A glycine set among leucines and an isoleucine on the face of a helix is the most distinctive residue of this site on UPF0122 protein MFMK1_002037, from Bacillota. Having no side chain, it leaves a dip in an otherwise bulky surface.

Target sequence: MLVKTTRMARLFDFYGELLTEKQQLMIELYYHHDLSLGEISDQLAVSRQAVHDNLRRTEKILQEYENKIKLISRYENITLEIIGLQNLLDEAVQDPHLKQRGKKMLDAVKEKLIP

The binder was a nanobody, which started as: EVQLQASGGGLVQAGGSLRLSCAASGSDSKILVMAWYRQSPGKERELVAKSHSEYSVEADSVKGRFTISNDAAKNTVDLQMNSLKPEDTAVYYCNALTVEITLPEYTSDKVWGQGTQVTVSS

All structures and all shifts in binding described here came from computation, and none was checked by experiment. Numbering runs sequentially along each chain, not by an antibody scheme. Substitutions were always in the binder, and the residues named as their contacts are the target's.

At the outset, the binder's CDR1 and CDR2 loops covered the helix from Leu80, past Gly84, to Glu91, while CDR3 reached across Tyr75 toward Arg10. Each round modified the running best, initially the starting design.

Round 1 changed proline 104 to glycine in CDR3, where the proline's backbone had hydrogen-bonded to Tyr75. Predicted binding was improved, and the variant became the running best. Gly104 only grazed Arg10, but the binder's Val33 gained Gly84 and its Tyr37 hydrogen-bonded to Glu91, while a few other contacts lapsed. A more flexible loop may have let the nanobody settle differently.

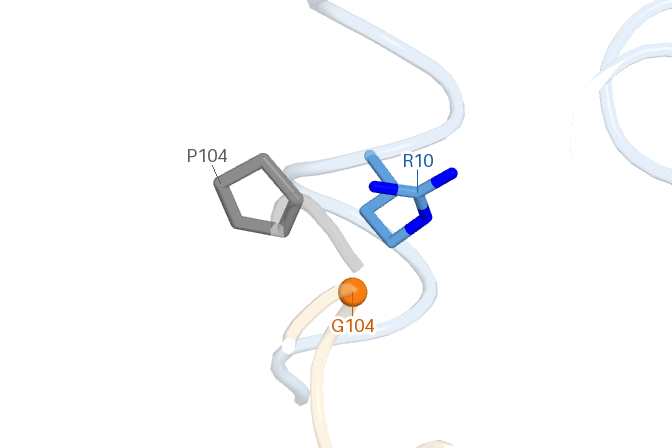
Proline 104 to glycine near Arg10, with the old binder laid onto the new pose (old side chain gray, new one orange, target residues blue). Throughout, dashed lines are the polar contacts of just the one model drawn; the text counts only contacts that most of the models share.

Round 2 combined leucine 32 to valine and valine 33 to proline in CDR1 with isoleucine 101 to leucine in CDR3. Leu32 had touched Leu80, Ile83 and Gly84; Val33, Gly84 and Asn87; and Ile101, Glu76 and Leu80. The variant was expected to be a weaker binder and was dropped. It could not be placed reliably on the target. Proline might have distorted CDR1, but its effect was not isolated.

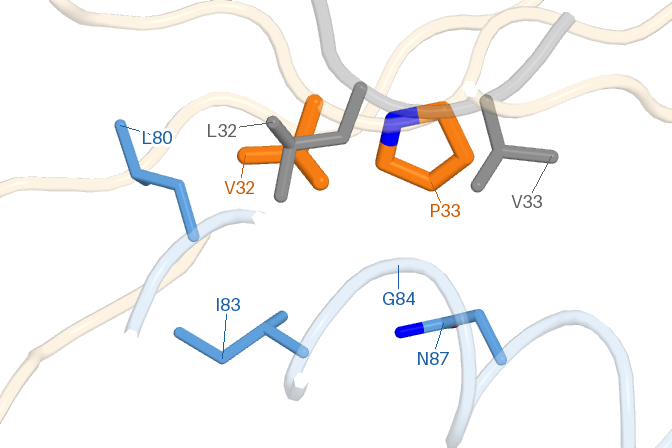
Leucine 32 to valine and valine 33 to proline, with Leu80, Ile83, Gly84 and Asn87.

In round 3, leucine 103 to phenylalanine enlarged a CDR3 residue that rested on Thr6. The substitution was predicted to be neutral and was not kept. The ring also lay against Thr6, apparently finding no further surface in this loop arrangement.

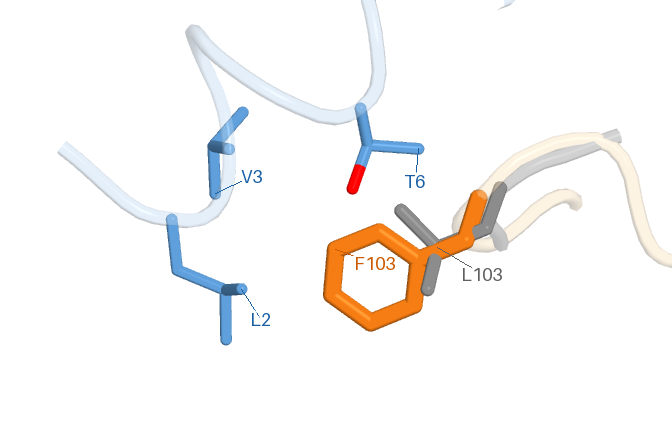
Leucine 103 to phenylalanine, with Leu2, Val3 and Thr6.

Round 4 tried histidine 52 to valine in CDR2. The histidine had hydrogen-bonded to both the side chain and backbone of Glu81 and packed against that residue, Gly84, Leu85 and Leu88. Predicted binding was sharply reduced, so histidine stayed. No trustworthy pose emerged. Valine cannot make those hydrogen bonds, and this design may have had nothing to replace them.

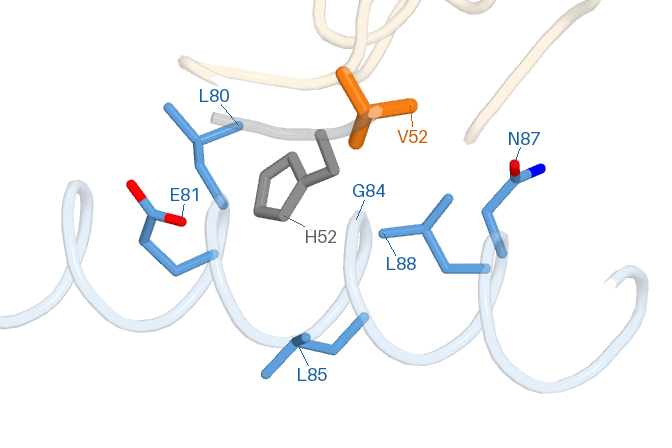
Histidine 52 to valine, with Glu81, Gly84, Leu85 and Leu88 among the target residues.

Glutamate 105 to tyrosine, in round 5, altered a CDR3 residue with no lasting target contact. It was predicted to be deleterious and was discarded. The model gave no dependable placement, so contacts could not explain the result.

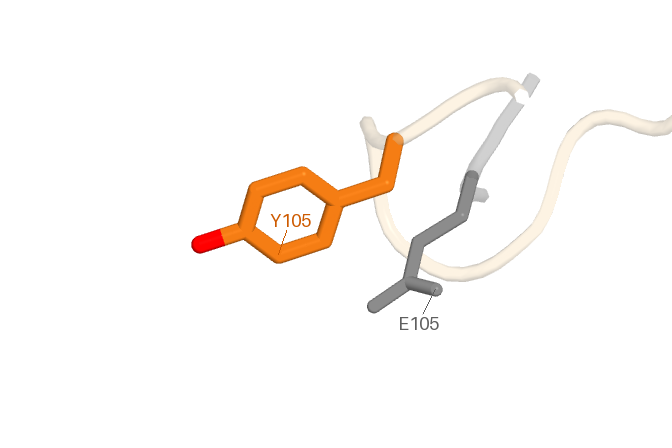
Glutamate 105 to tyrosine, with no target residue near enough to draw.

Round 6 made three CDR3 substitutions: isoleucine 101 to valine, leucine 103 to phenylalanine and tyrosine 106 to isoleucine. Ile101 had touched Glu76 and Leu80; Leu103, Thr6; and Tyr106, Glu76, Thr79, Leu80 and Ile83. The set was expected to enhance affinity and became the running best.

Val101 kept its partners and Ile106 lost only Ile83. Phe103 now nestled among Arg7, Arg10, Leu11, Glu66 and Ile72, where aliphatic side chains and the stems of charged ones could surround a ring. The backbone at binder positions 103 and 104 hydrogen-bonded to Glu76, and the binder's Glu105 reached Arg10. Since phenylalanine alone had been neutral, its smaller neighbors perhaps let the loop deliver it to this pocket.

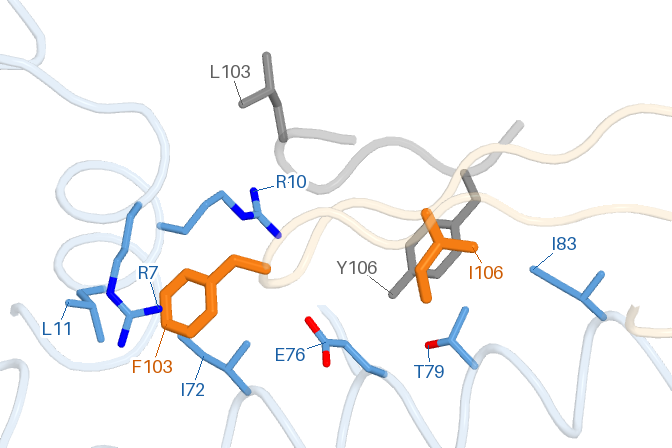
Tyrosine 106 to isoleucine and leucine 103 to phenylalanine, with Arg7, Arg10, Leu11, Ile72, Glu76, Thr79 and Ile83.

Round 7 changed serine 53 to lysine, at a CDR2 position without a steady partner. Predicted binding was unchanged, and serine remained. The lysine formed a salt bridge with Glu81, but an exposed ion pair may barely repay the cost of displacing water.

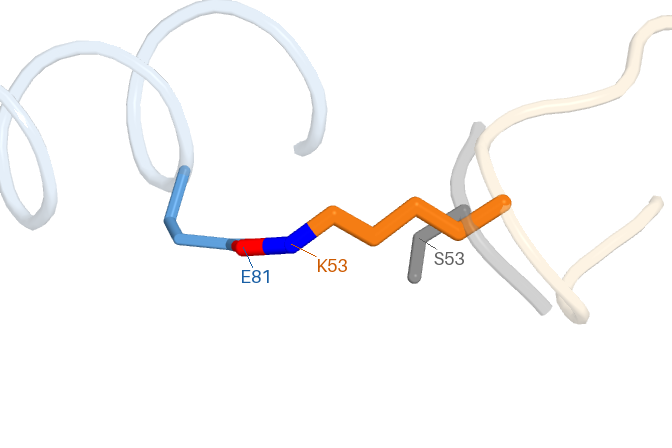
Serine 53 to lysine, with Glu81.

Round 8 brought leucine 32 to tyrosine, valine 101 to tyrosine and isoleucine 106 to tyrosine. All three old residues had touched Leu80, with Leu32 also on Ile83 and Gly84, Val101 on Glu76, and Ile106 on Glu76 and Thr79. This variant was expected to be a much weaker binder and was set aside. Its position on the target was uncertain; three large rings may have crowded the same stretch of helix.

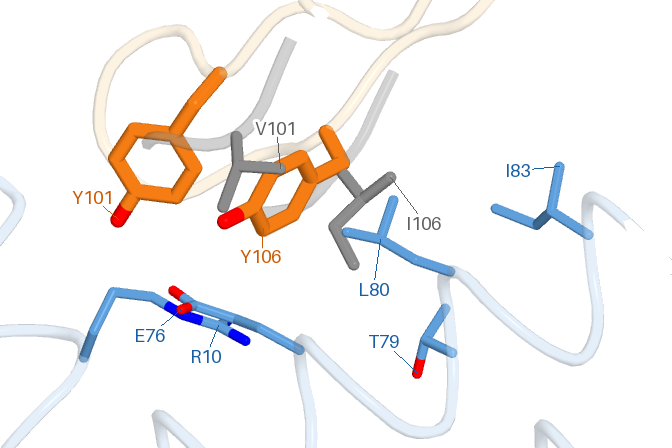
Isoleucine 106 to tyrosine and valine 101 to tyrosine, laid onto the earlier design's pose, with Arg10, Glu76, Thr79, Leu80 and Ile83.

In round 9, phenylalanine 103 to arginine replaced the ring held among Arg7, Arg10, Leu11, Glu66 and Ile72. The substitution was expected to reduce affinity and was rejected. Arginine merely brushed Thr6, the binder's Val101 lost both partners, and its Gly104 lost the bond to Glu76. A positive charge probably suited this partly greasy, arginine-lined pocket poorly.

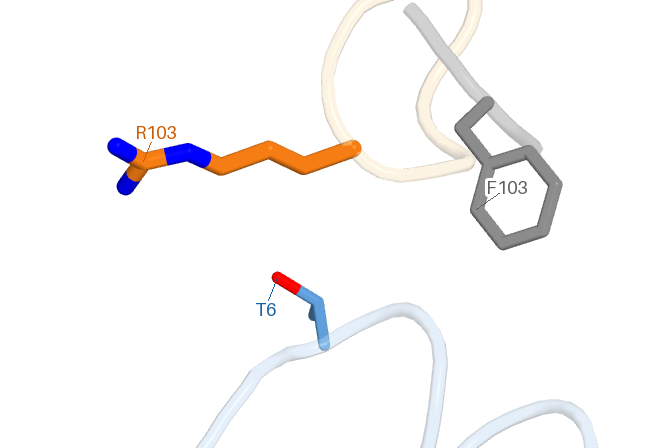
Phenylalanine 103 to arginine near Thr6, with the old binder laid onto the new pose.

Round 10 joined valine 101 to isoleucine, phenylalanine 103 to leucine and glutamate 105 to serine. Val101 had lain on Glu76 and Leu80, Phe103 in its pocket, and Glu105 on Arg10. Predicted binding was greatly reduced, and none was retained. Ile101 kept the same partners, but Leu103 reached only Thr6 and Arg7, and Ser105 held nothing steadily. The vacated pocket was a plausible cause, though not a separately tested one.

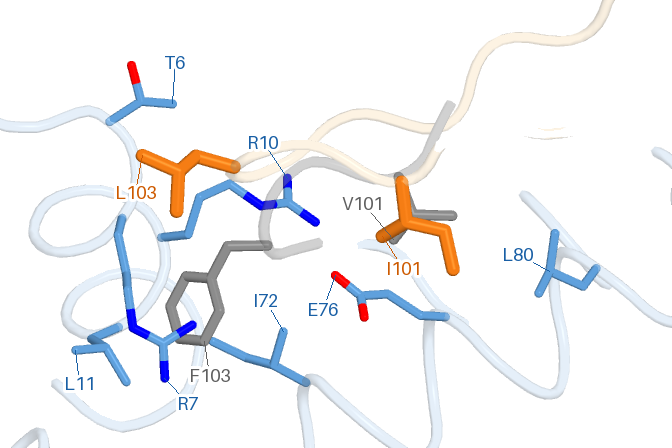
Phenylalanine 103 to leucine and valine 101 to isoleucine, with Thr6, Arg7, Arg10, Leu11, Ile72, Glu76 and Leu80.

Lysine 50 to leucine followed in round 11. This CDR2 lysine had hydrogen-bonded to Asn87, packed on Leu88 and formed a salt bridge with Glu91. The substitution was predicted to be neutral, and lysine stayed. Leucine only skimmed those residues and CDR1 lost some packing, but the binder's Lys110 took over the Glu91 salt bridge, which may have compensated.

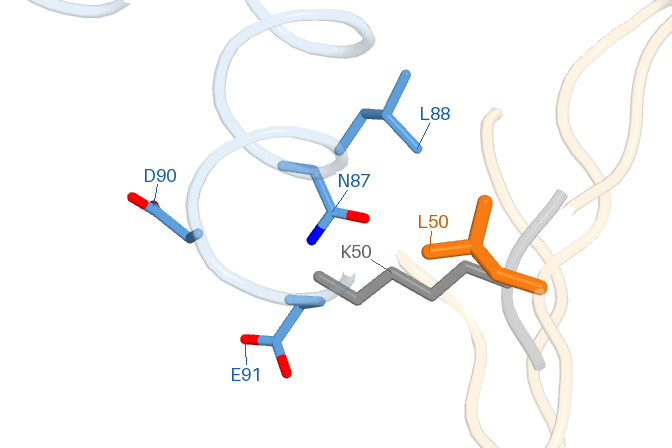
Lysine 50 to leucine, with Asn87, Leu88, Asp90 and Glu91.

Round 12 tested histidine 52 to threonine, with the histidine now resting on Gly84. The variant was expected to be a weaker binder and went no further. Threonine had no persistent contact, and the binder's Leu32 slipped off Leu80 and Gly84. Shortening this residue with no new grip nearby may have loosened the region.

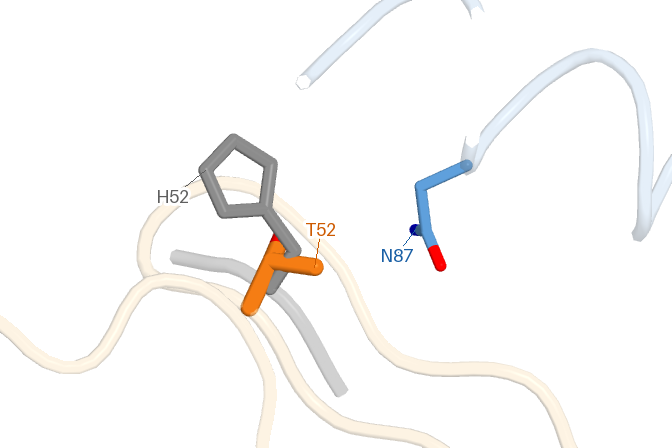
Histidine 52 to threonine near Asn87, with the old binder laid onto the new pose.

Round 13 returned to glutamate 105 to tyrosine, the glutamate now lying against Arg10. It was predicted to be beneficial and entered the running best. Tyrosine touched Thr6 as well as Arg10, although the binder's Ile106 lost Leu80. Aromatic rings pack well against arginine, and the remodeled CDR3 had probably brought this position within reach, unlike in round 5.

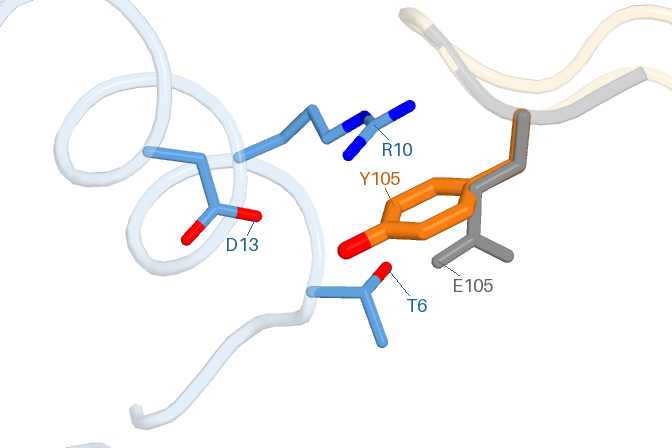
Glutamate 105 to tyrosine, with Thr6, Arg10 and Asp13.

Round 14 combined histidine 52 to glutamine, valine 57 to isoleucine and tyrosine 105 to glutamate. His52 had hydrogen-bonded to Glu81 and touched Gly84, Val57 in CDR2 had met Leu88 and Ala92, and Tyr105 had covered Thr6 and Arg10. Predicted binding was reduced, and the set was dropped. Gln52 hardly reached Gly84 and Ile57 lost steady contact. Glu105 made a salt bridge with Arg10, which apparently could not offset the losses.

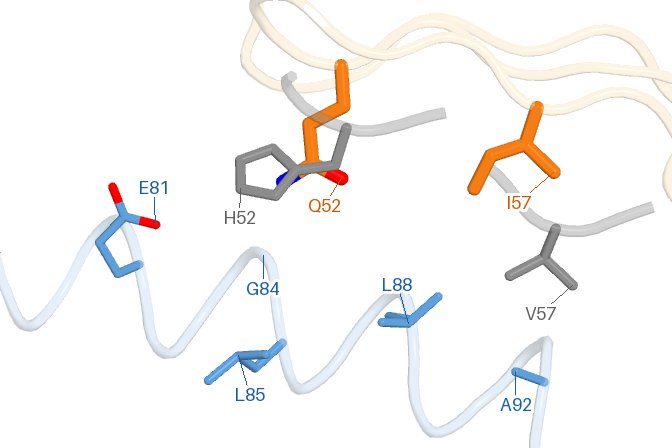
Histidine 52 to glutamine and valine 57 to isoleucine, with Glu81, Gly84, Leu85, Leu88 and Ala92.

Round 15 comprised glutamate 54 to arginine, valine 101 to isoleucine and tyrosine 105 to aspartate. Glu54, in CDR2, had no regular partner; Val101 had touched Glu76 and Leu80, and Tyr105, Thr6 and Arg10. Together they were expected to reduce affinity and were not adopted. Contacts at 54 and 101 stayed the same, while Asp105 scarcely reached Arg10, suggesting that the missing ring mattered.

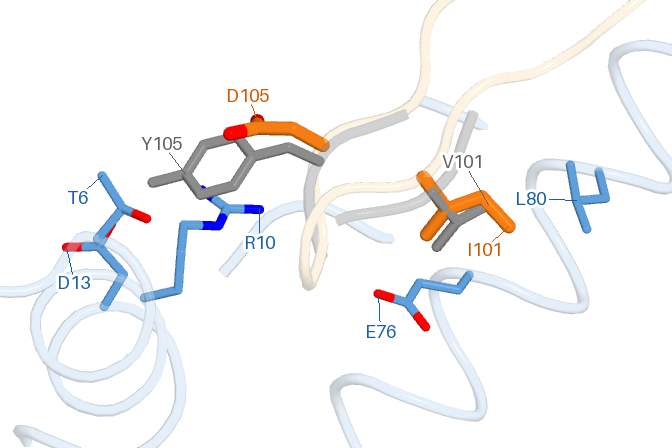
Valine 101 to isoleucine and tyrosine 105 to aspartate, with Thr6, Arg10, Asp13, Glu76 and Leu80.

In round 16, valine 33 to tryptophan accompanied lysine 50 to leucine and tyrosine 105 to arginine. Val33 had touched Gly84 and Asn87; Lys50, Asn87, Leu88 and Glu91; and Tyr105, Thr6 and Arg10. The combination was predicted to be strongly deleterious and was discarded. Trp33 kept only Asn87, Leu50 and Arg105 made glancing contacts, and the binder's His52 lost its bond to Glu81. Leu50 alone had been tolerated earlier, so suspicion fell on tryptophan's bulk or on placing arginine beside Arg10.

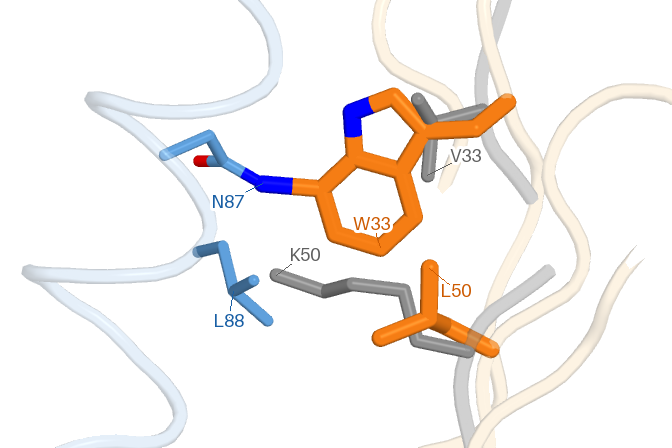
Lysine 50 to leucine and valine 33 to tryptophan near Asn87 and Leu88, with the old binder laid onto the new pose.

Round 17 changed serine 108 to threonine, at a CDR3 position lacking a consistent contact. Predicted binding was essentially unchanged, so serine remained. Threonine packed on Ile83 while the binder's Ile106 lost Glu76, perhaps an even trade.

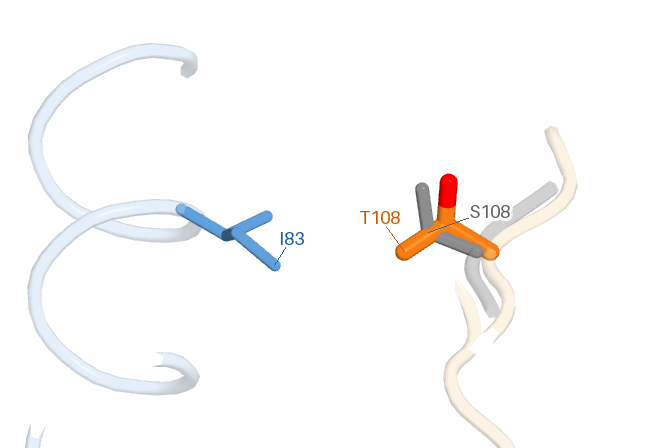
Serine 108 to threonine, with Ile83.

Round 18 grouped histidine 52 to valine, serine 53 to lysine and serine 108 to threonine. His52 had hydrogen-bonded to Glu81 and touched Gly84, while neither serine had a steady partner. The variant was expected to be a stronger binder and became the running best.

Val52 packed on Gly84 and Leu88, Lys53 formed a salt bridge with Glu81, and Thr108 just reached Ile83. The binder's Tyr55 also gained Leu88, though CDR1 lost some packing. None of the three had helped alone in earlier designs. Possibly lysine took over the hold on Glu81, freeing position 52 for hydrophobic packing.

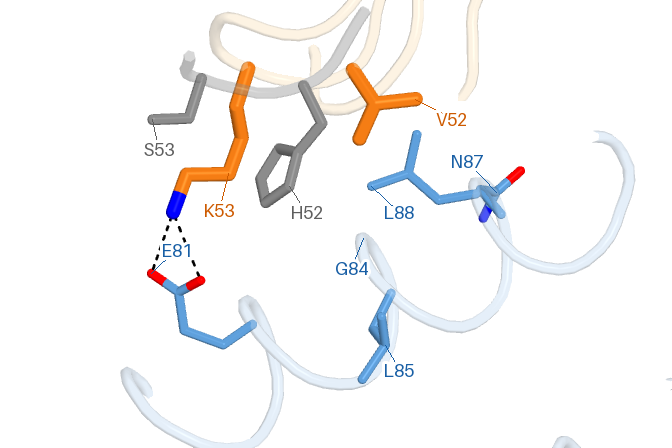
Histidine 52 to valine and serine 53 to lysine, with Glu81, Gly84, Leu85, Asn87 and Leu88.

Round 19 introduced phenylalanine 103 to leucine, tyrosine 105 to aspartate and isoleucine 106 to tyrosine. Phe103 had occupied its pocket, Tyr105 had lain on Arg10, and Ile106 on Tyr75, Glu76 and Thr79. Predicted binding was severely reduced, and the running best stood. No credible pose was found, plausibly because the set undid much of the CDR3 packing at once.

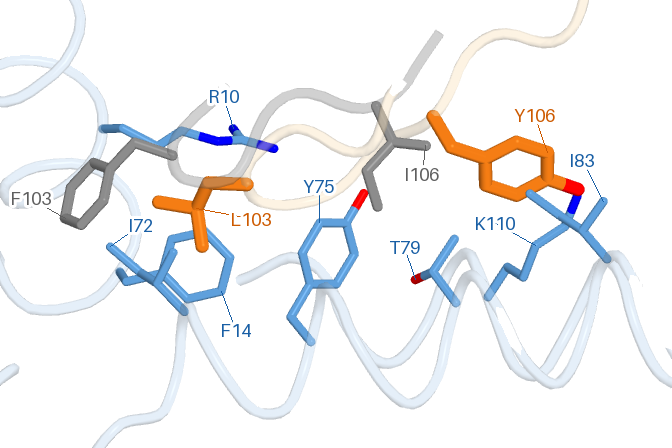
Phenylalanine 103 to leucine and isoleucine 106 to tyrosine, laid onto the earlier design's pose, with the target's Arg10, Phe14, Ile72, Tyr75, Thr79, Ile83 and Lys110.

The best design overall came from round 18 and carried the substitutions of rounds 1, 6, 13 and 18. It was expected to be a much stronger binder than the start, although its modeled interface was only moderately certain.

Final sequence: EVQLQASGGGLVQAGGSLRLSCAASGSDSKILVMAWYRQSPGKERELVAKSVKEYSVEADSVKGRFTISNDAAKNTVDLQMNSLKPEDTAVYYCNALTVEVTFGYITTDKVWGQGTQVTVSS

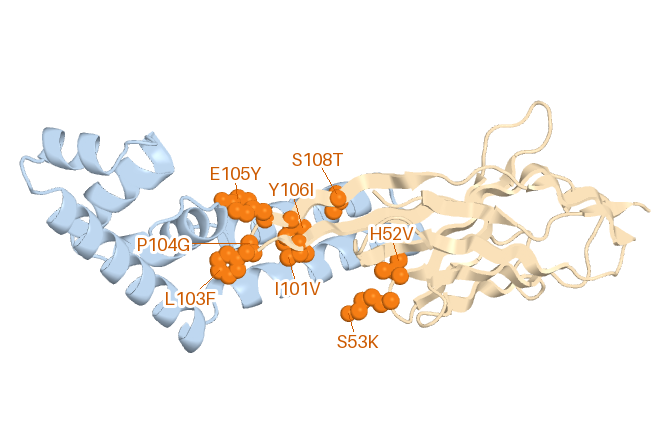
The whole final complex, with the target pale blue, the binder pale orange and side chains that differ from the start as orange spheres.

The predictions favored a binder that held two regions of this target. In CDR3, they favored phenylalanine at 103 in the pocket of Arg7, Arg10, Leu11, Glu66 and Ile72, glycine at 104 with its backbone bonded to Arg10 and Glu76, and tyrosine at 105 against Arg10. The aromatic rings were favored only alongside compact aliphatic residues at 101 and 106, which lay on the helix around Glu76.

Farther along that helix, the favored design kept modest hydrophobic residues at binder positions 32 and 33, against Ile83 and Asn87. It paired valine at 52, over Gly84 and Leu88, with lysine at 53 for Glu81. Lysine at 50 served Asn87 and Glu91, though it appeared replaceable. The predictions disfavored arginine at 103, replacing His52 with no other partner for Glu81, and combinations that put charge at 105 or crowded the helix with large rings. A new salt bridge alone did not improve predicted binding, and a substitution's value often depended on its neighbors.